Substitutions in a minibinder against the ATP synthase epsilon chain

The target is the ATP synthase epsilon chain from Fusobacterium: MATSFMVKVVTPTKVVLEQEADFLLVRTTEGDMGILGNHFPLVAALADGQMKIRKDKREKFFRVEGGFIEISNNQVTILSNQAYPQEERVI

The starting binder is: EPPPPAPVLDSWRIDEYEFILREDGLLEIWRNGEFTAWRQARVDTILNFVKPAIIANRERLRQ

Folding the sequences together gives this model.
């Protein structure tokens, strides 16, 4: 059974990332949050920090500055003031 | 990175979701027996802010 979900990272000017993930790690203003899929609907404020997105063996790291994470219908949207890639690796 | 699970401090259920708060501030979120997410914060933050917000969002969970 697939456990993937769609992640979209948007700033006021562009879509920074749109891909499937099997794991997403973000920093919220009330602590770190790890998402594996099928999460209940949620809106939470993001703290500045690193985001990690994983699909299969590939991990990508982004710097995210401000904004919100919105989860619904097995989809995650990050609405951020600034978001940019840092590293990626195959594990 | 994942240590052995700390003892359960609190648990609650909303619809098909079960929430298990552990003594080290790990909040596990399960849906129909499947582990779907976690939160990591201080226990007082979870109990005083996160749990009440999840309970108050019940209407939104129905959509």
């Amino acid at each position: 059974m697939a456990t993937s979900f769609m992640v979209k990272v948007v700033t006021p000017t562009k879509v920074v990332l749109e891909q499937e993930a099997d794991f997403l790690l973000v920093r919220t203003t009330e602590g770190d949050m790890g998402i594996l899929g099928n999460h209940f609907p949620l809106v939470a404020a993001l703290a500045d920090g690193q985001m990690k997105i994983r699909k299969d063996k590939r991990e990508k790291f982004f710097r995210v500055e401000g904004g919100f994470i919105e989860i619904s219908n097995n989809q995650v949207t990050i609405l951020s003031n600034q978001a940019y890639p840092q590293e990626e690796r195959v594990i | 990175e994942p240590p052995p699970p700390a003892p359960v401090l609190d648990s609650w259920r909303i619809d098909e979701y079960e929430f298990i708060l552990r003594e080290d501030g790990l909040l596990e979120i399960w849906r129909n027996g499947e582990f779907t997410a976690w939160r990591q914060a201080r226990v007082d933050t979870i109990l005083n802010f996160v749990k009440p917000a999840i309970i108050a969002n019940r209407e939104r969970l129905r959509q």

All structures and outcomes here are computed rather than measured, and real binding may differ.

Q: The starting binder has no reliably modelled position on the target, so its contacts are unknown. If R31P in its third strand and F49Y in its helix were made, would binding suffer?

A: Yes, predicted binding suffers. The mutant cannot be placed either, so contacts offer no explanation, though proline may disturb the strand.

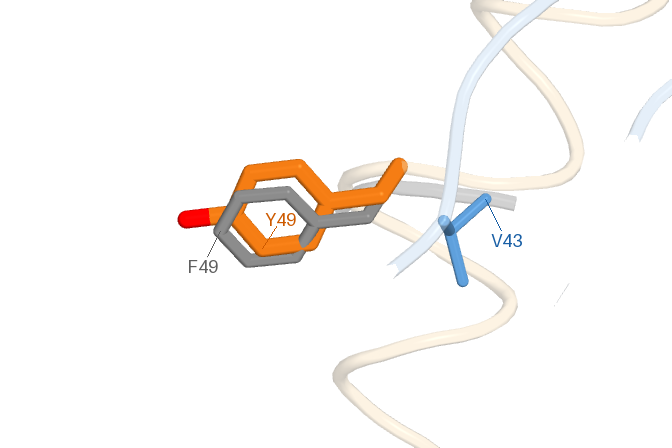
F49Y near target V43, with the old binder laid onto the new pose, the old side chain gray, the new one orange and target residues blue. Throughout, dashed lines are the polar contacts of just the one model drawn; only those that persist from model to model count as bonds in the text.

Q: What does F19I, in the starting binder's second strand, do to the strength of the complex?

A: It is predicted to weaken it. With placement still uncertain, the cause is unclear, and the start remains the running best.

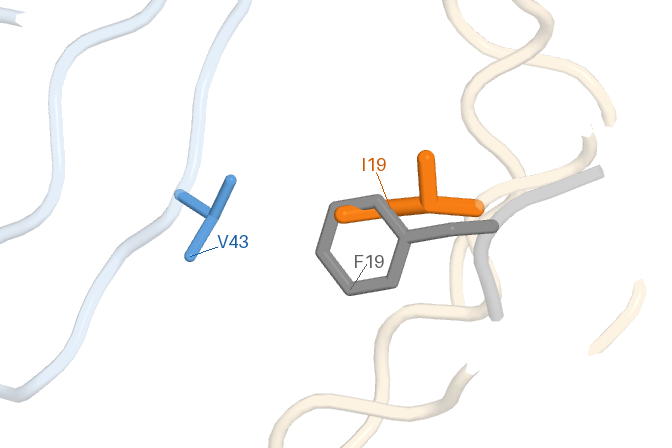
F19I near target V43, with the old binder laid onto the new pose.

Q: Assume F49N were introduced into the helix. Is binding predicted to drop?

A: No, it is predicted to rise greatly, and F49N enters the running best. The binder now takes a definite position, with N49 lying against target E30 and hydrogen bonding to it. A small amide probably suits this acidic neighbour better than the ring of phenylalanine or tyrosine.

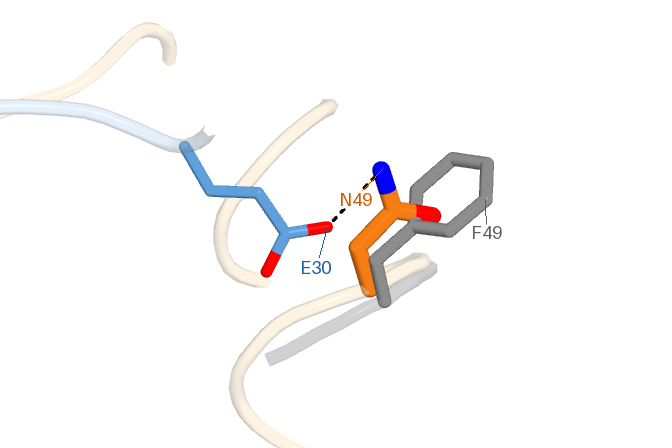
F49N beside target E30.

Q: Binder W38, in the fourth strand, covers target L25, D32, M33 and G34 and pairs backbones with G34. Binder A41 grazes target E30 and G31. What are W38E and A41G likely to do to binding?

A: Likely diminish it severely, as no dependable complex is modelled. Trading a ring for a charge over a largely nonpolar patch is a plausible cause, though glycine may also loosen the binder's loop.

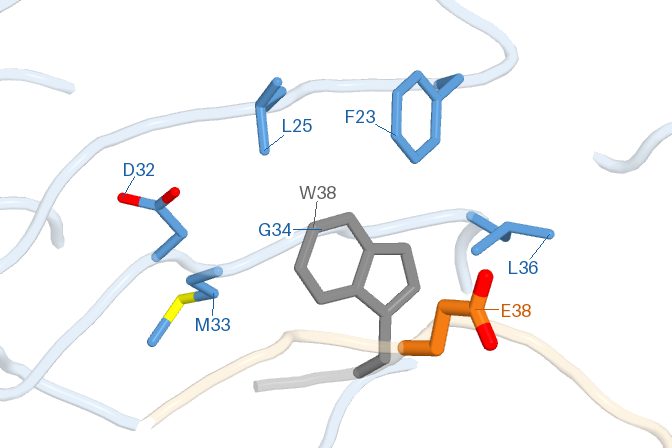
W38E overlaid on the earlier pose, near target L25, D32, M33 and G34.

Q: Binder E1 has no lasting target contact, while I54 in the helix rests on target F40. Are E1K and I54M together enhancing, neutral or detrimental for affinity?

A: Strongly detrimental in the prediction, with the binder's placement lost. Flexible methionine may fit target F40 less well than branched isoleucine, but neither substitution is tested alone.

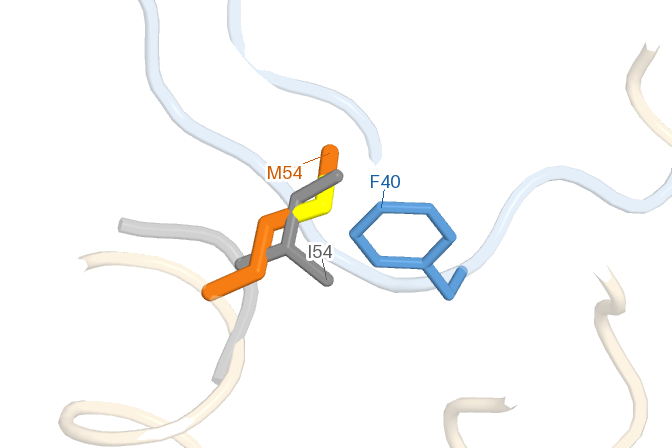
I54M overlaid on the earlier pose, beside target F40.

Q: Should E1R with I54F, changing the same free end and the same neighbour of target F40, be considered a gain-of-binding mutant?

A: No, it is expected to lose much binding and has no clear docking position. Both replacements for I54 are hydrophobic, which suggests shape matters, although both mutants also reverse the charge at position 1.

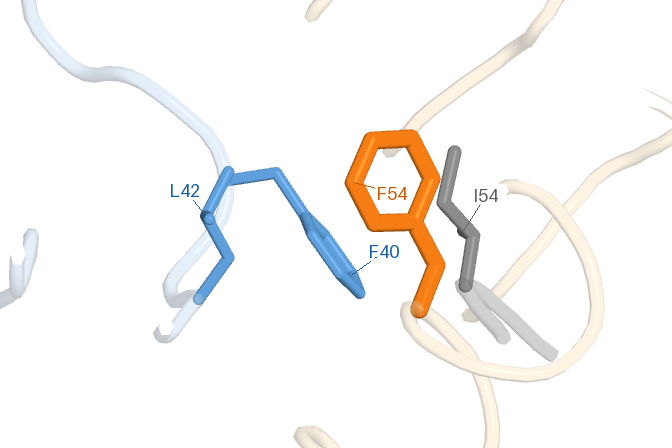
I54F with target F40 and L42.

Q: Binder R31 brushes target N38, and binder R39 lies against target M33. If R31I and R39M were made, would binding suffer?

A: Yes, predicted binding suffers badly, and the interface becomes uncertain. Removing these positive charges may make the binder a poorer match for a site containing acidic E30 and D32.

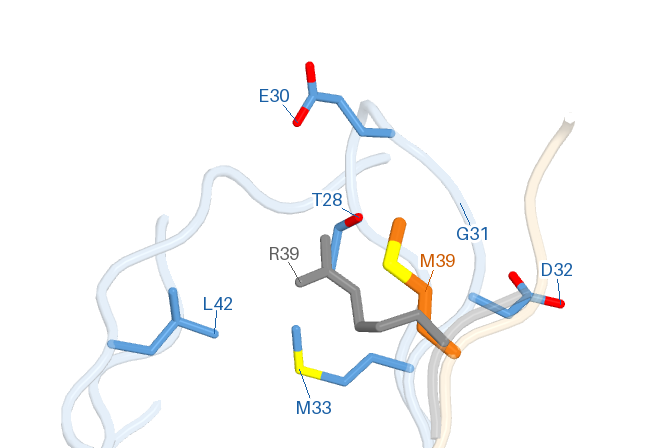
R39M overlaid on the earlier pose, near target E30, D32 and M33.

Q: While binder R39 meets target M33, binder T45 leans on target E30. What do R39E and T45D do to the strength of the complex?

A: They weaken it sharply in the model, leaving no trustworthy arrangement. Both add carboxylates near the target's acidic stretch, so repulsion is a reasonable inference.

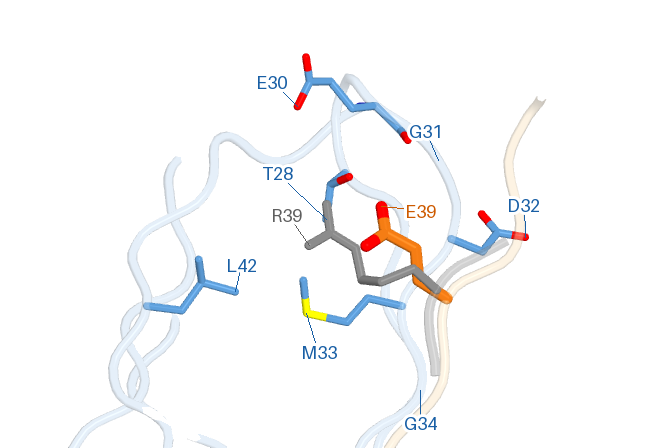
R39E overlaid on the earlier pose, near target E30, G31, D32 and M33.

Q: Binder F19 touches target F40. Binder T36 forms backbone hydrogen bonds with target L36 and G37 and rests against N38. Assume F19V and T36H were introduced. Is binding predicted to drop?

A: Yes, steeply, and the binder can no longer be placed. Valine may fall short of target F40, or histidine may crowd the backbone pairing.

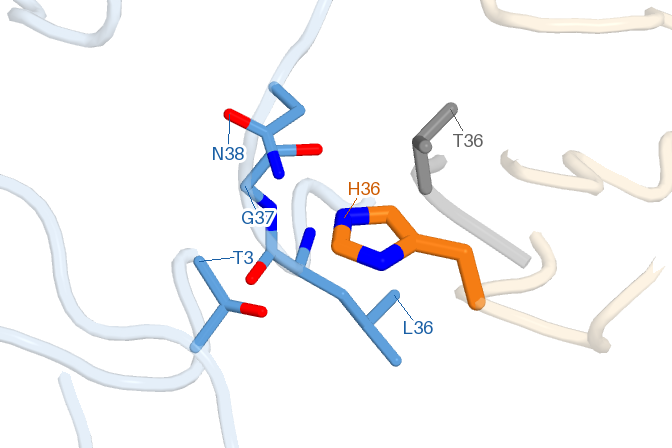
T36H overlaid on the earlier pose, near target L36, G37 and N38.

Q: D10, in the binder's first strand, makes no consistent target contact. What is D10E likely to do to binding?

A: Likely nothing, and it is not carried forward. E10 keeps the charge and likewise stays out of the interface, which probably explains the tolerance.

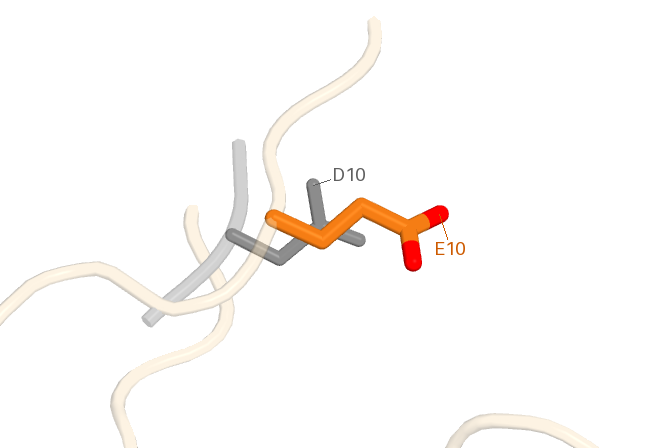
D10E, with no target residue near enough to draw.

Q: N57, in the binder's helix, hydrogen bonds to the backbone of target P41. Is N57W enhancing, neutral or detrimental for affinity?

A: Detrimental, by prediction. W57 lies against target F40 and P41, but the hydrogen bond goes, binder E34 loses its bond to target T3, and binder V50 leaves target E30. The bulky ring may nudge the binder out of position.

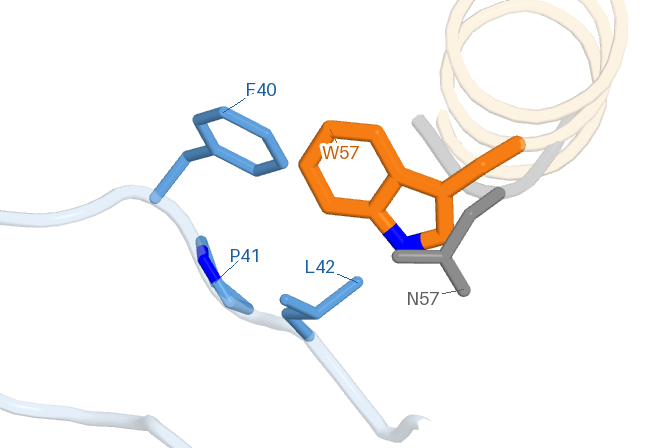
N57W with target F40, P41 and L42.

Q: Binder Y17, in the second strand, nestles against target H39 and F40. Should Y17M be considered a gain-of-binding mutant?

A: No, the computed loss is large, and no convincing complex remains. Methionine probably cannot replace tyrosine's flat ring and hydrogen-bonding hydroxyl against this aromatic loop.

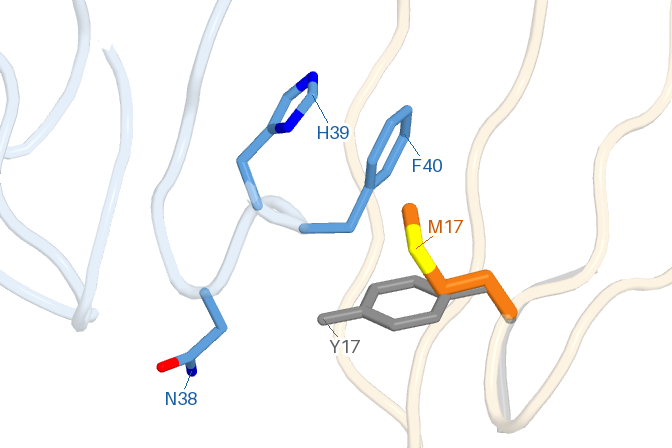
Y17M overlaid on the earlier pose, near target N38, H39 and F40.

Q: Binder W38 spans target L25 and D32 through G34, while binder R58 has no regular target partner. If W38F and R58G were made, would binding suffer?

A: No, predicted binding improves greatly, and both join F49N in the running best. F38 keeps the backbone bond to target G34 and sits against F23, L25 and G34. Binder Y17 gains a hydrogen bond to the backbone of target N38 but leaves H39, while binder E34 and T36 lose their contacts with target T3 and N38, respectively. The smaller ring may fit the nonpolar strand surface better, though R58G could contribute.

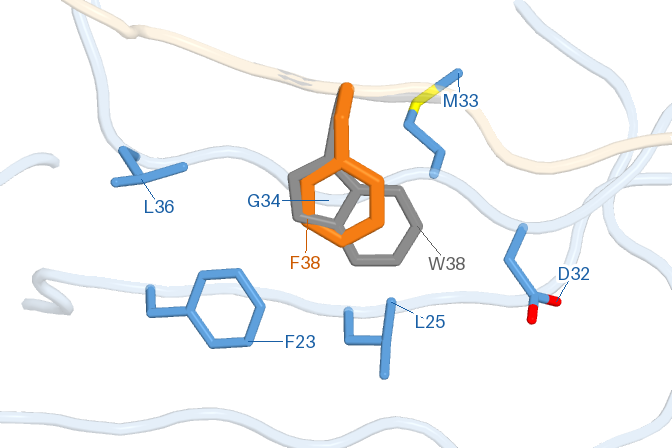
W38F with target F23, L25, D32, M33 and G34.

Q: Binder F19 and I29, in the second and third strands, both press on target F40. What do F19A and I29M do to the strength of the complex?

A: They are expected to weaken it greatly, and the docking becomes unreliable. Alanine probably strips away part of the seat for target F40, consistent with the other mutants lacking a ring at position 19. Methionine's share is unknown.

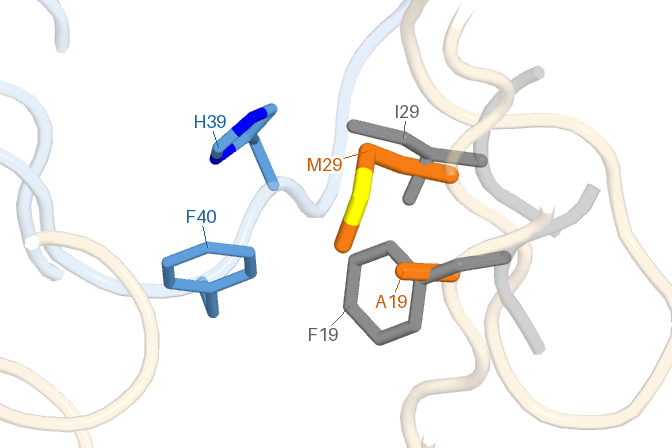
I29M and F19A with target H39 and F40.

Q: Binder I29 contacts target F40, and binder N57 bonds to the backbone of target P41. Assume I29Q and N57M were introduced. Is binding predicted to drop?

A: No, it is predicted to rise, and both are carried into the running best. Q29 touches target H39 and F40 and hydrogen bonds to the F40 backbone, a bond that binder Y17 gives up. M57 covers target F40 and P41. Binder I14, Y17 and T36 gain contacts with target F40, H39 and G37, respectively. Glutamine may satisfy the loop's backbone while methionine adapts where tryptophan was too bulky, but their contributions cannot be separated.

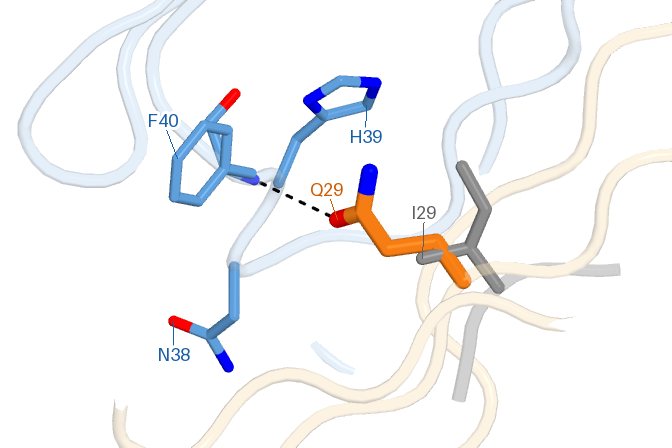
I29Q with target N38, H39 and F40.

Q: Binder F19 rests on target F40, and binder R31 only skims target N38. What are F19W and R31L likely to do to binding?

A: Likely little, so neither is kept. W19 still meets target F40 and L31 settles against target N38, but binder Q29 loses its packing with F40. The gains and losses may cancel.

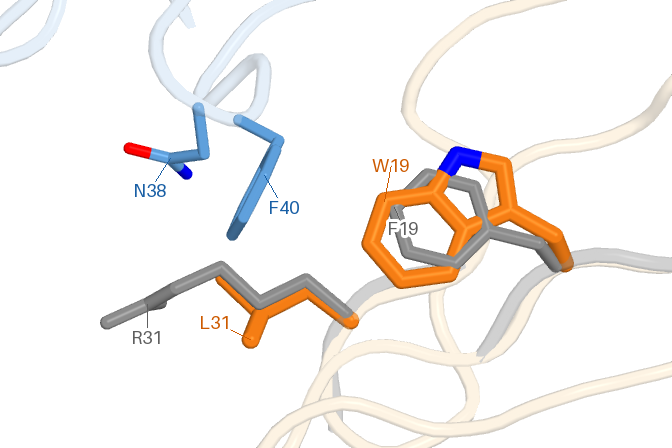
F19W and R31L with target N38 and F40.

Q: A41, in a binder loop, lightly contacts target E30 and G31. Is A41E enhancing, neutral or detrimental for affinity?

A: Detrimental in the model. E41 meets those residues more fully, but binder R39 loses its hydrogen bond to the backbone of target E30 and its contact with M33. The new acid may repel E30 or draw the arginine away.

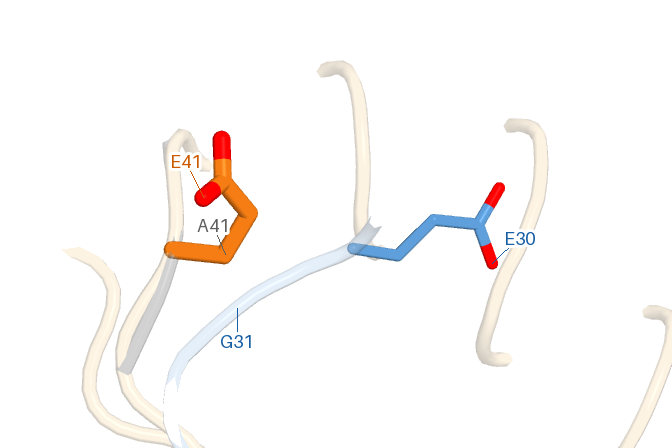
A41E with target E30 and G31.

Q: Binder F38 sits on target F23, L25 and G34, while binder R39 bonds to the backbone of target E30 and lies along G31 and M33. Should F38A with R39E be considered a gain-of-binding mutant?

A: No, predicted binding falls heavily, with no credible placement left. Uncovering the nonpolar patch and reversing a charge near the target's acids could each be responsible.

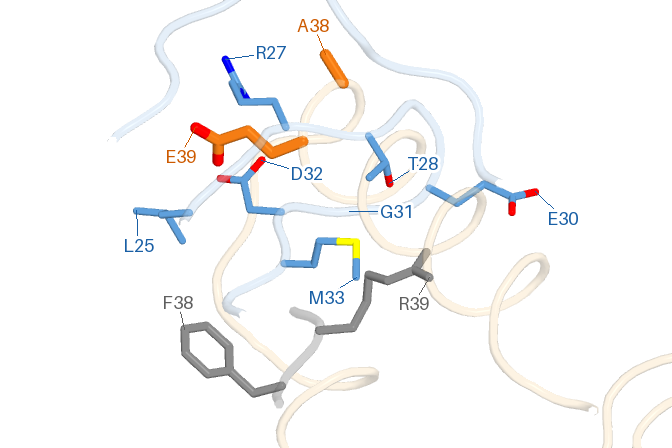
R39E and F38A overlaid on the earlier pose, near target L25, E30, D32 and M33.

The overall best design carries I29Q, W38F, F49N, N57M and R58G, and is predicted to bind far better than the start, through a confidently modelled interface. Its sequence is: EPPPPAPVLDSWRIDEYEFILREDGLLEQWRNGEFTAFRQARVDTILNNVKPAIIAMGERLRQ

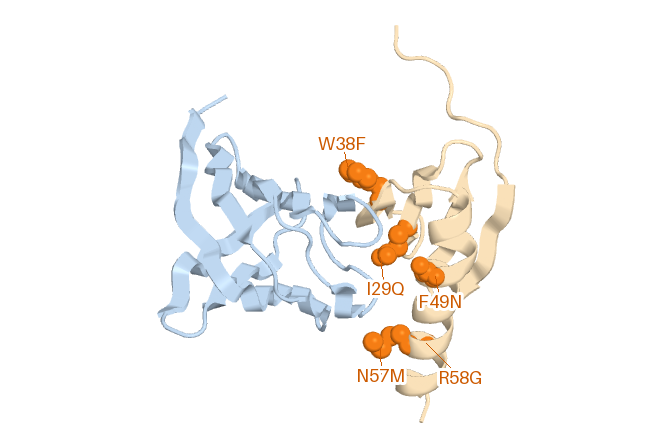
The whole final complex, with the target pale blue, the binder pale orange and side chains that differ from the start as orange spheres.

The predictions favor a binder that surrounds target F40 and its loop. Binder I14, Y17, F19, Q29, I54 and M57 do this, while M57 and L61 cover target P41. The preferred set has aromatic rings at 17 and 19, isoleucine at 54, and a hydrogen-bonding amide at 29 paired with a flexible nonpolar side chain at 57.

They also favor a strand that pairs with the target's backbone, through binder T36, F38 and Q40 against target L36, G34 and D32, with phenylalanine at 38 reaching target F23 and L25. Around target E30, the binder does best with arginine at 39, small uncharged residues at 41 and 45, and asparagine at 49, the only gain traced to a single substitution.

The predictions argue against acids at binder positions 38, 39, 41 and 45, against removing the rings at 17, 19 and 38, and against an aromatic ring at 49 or tryptophan at 57. Several of these cautions rest on paired substitutions, so they are less certain for any one position.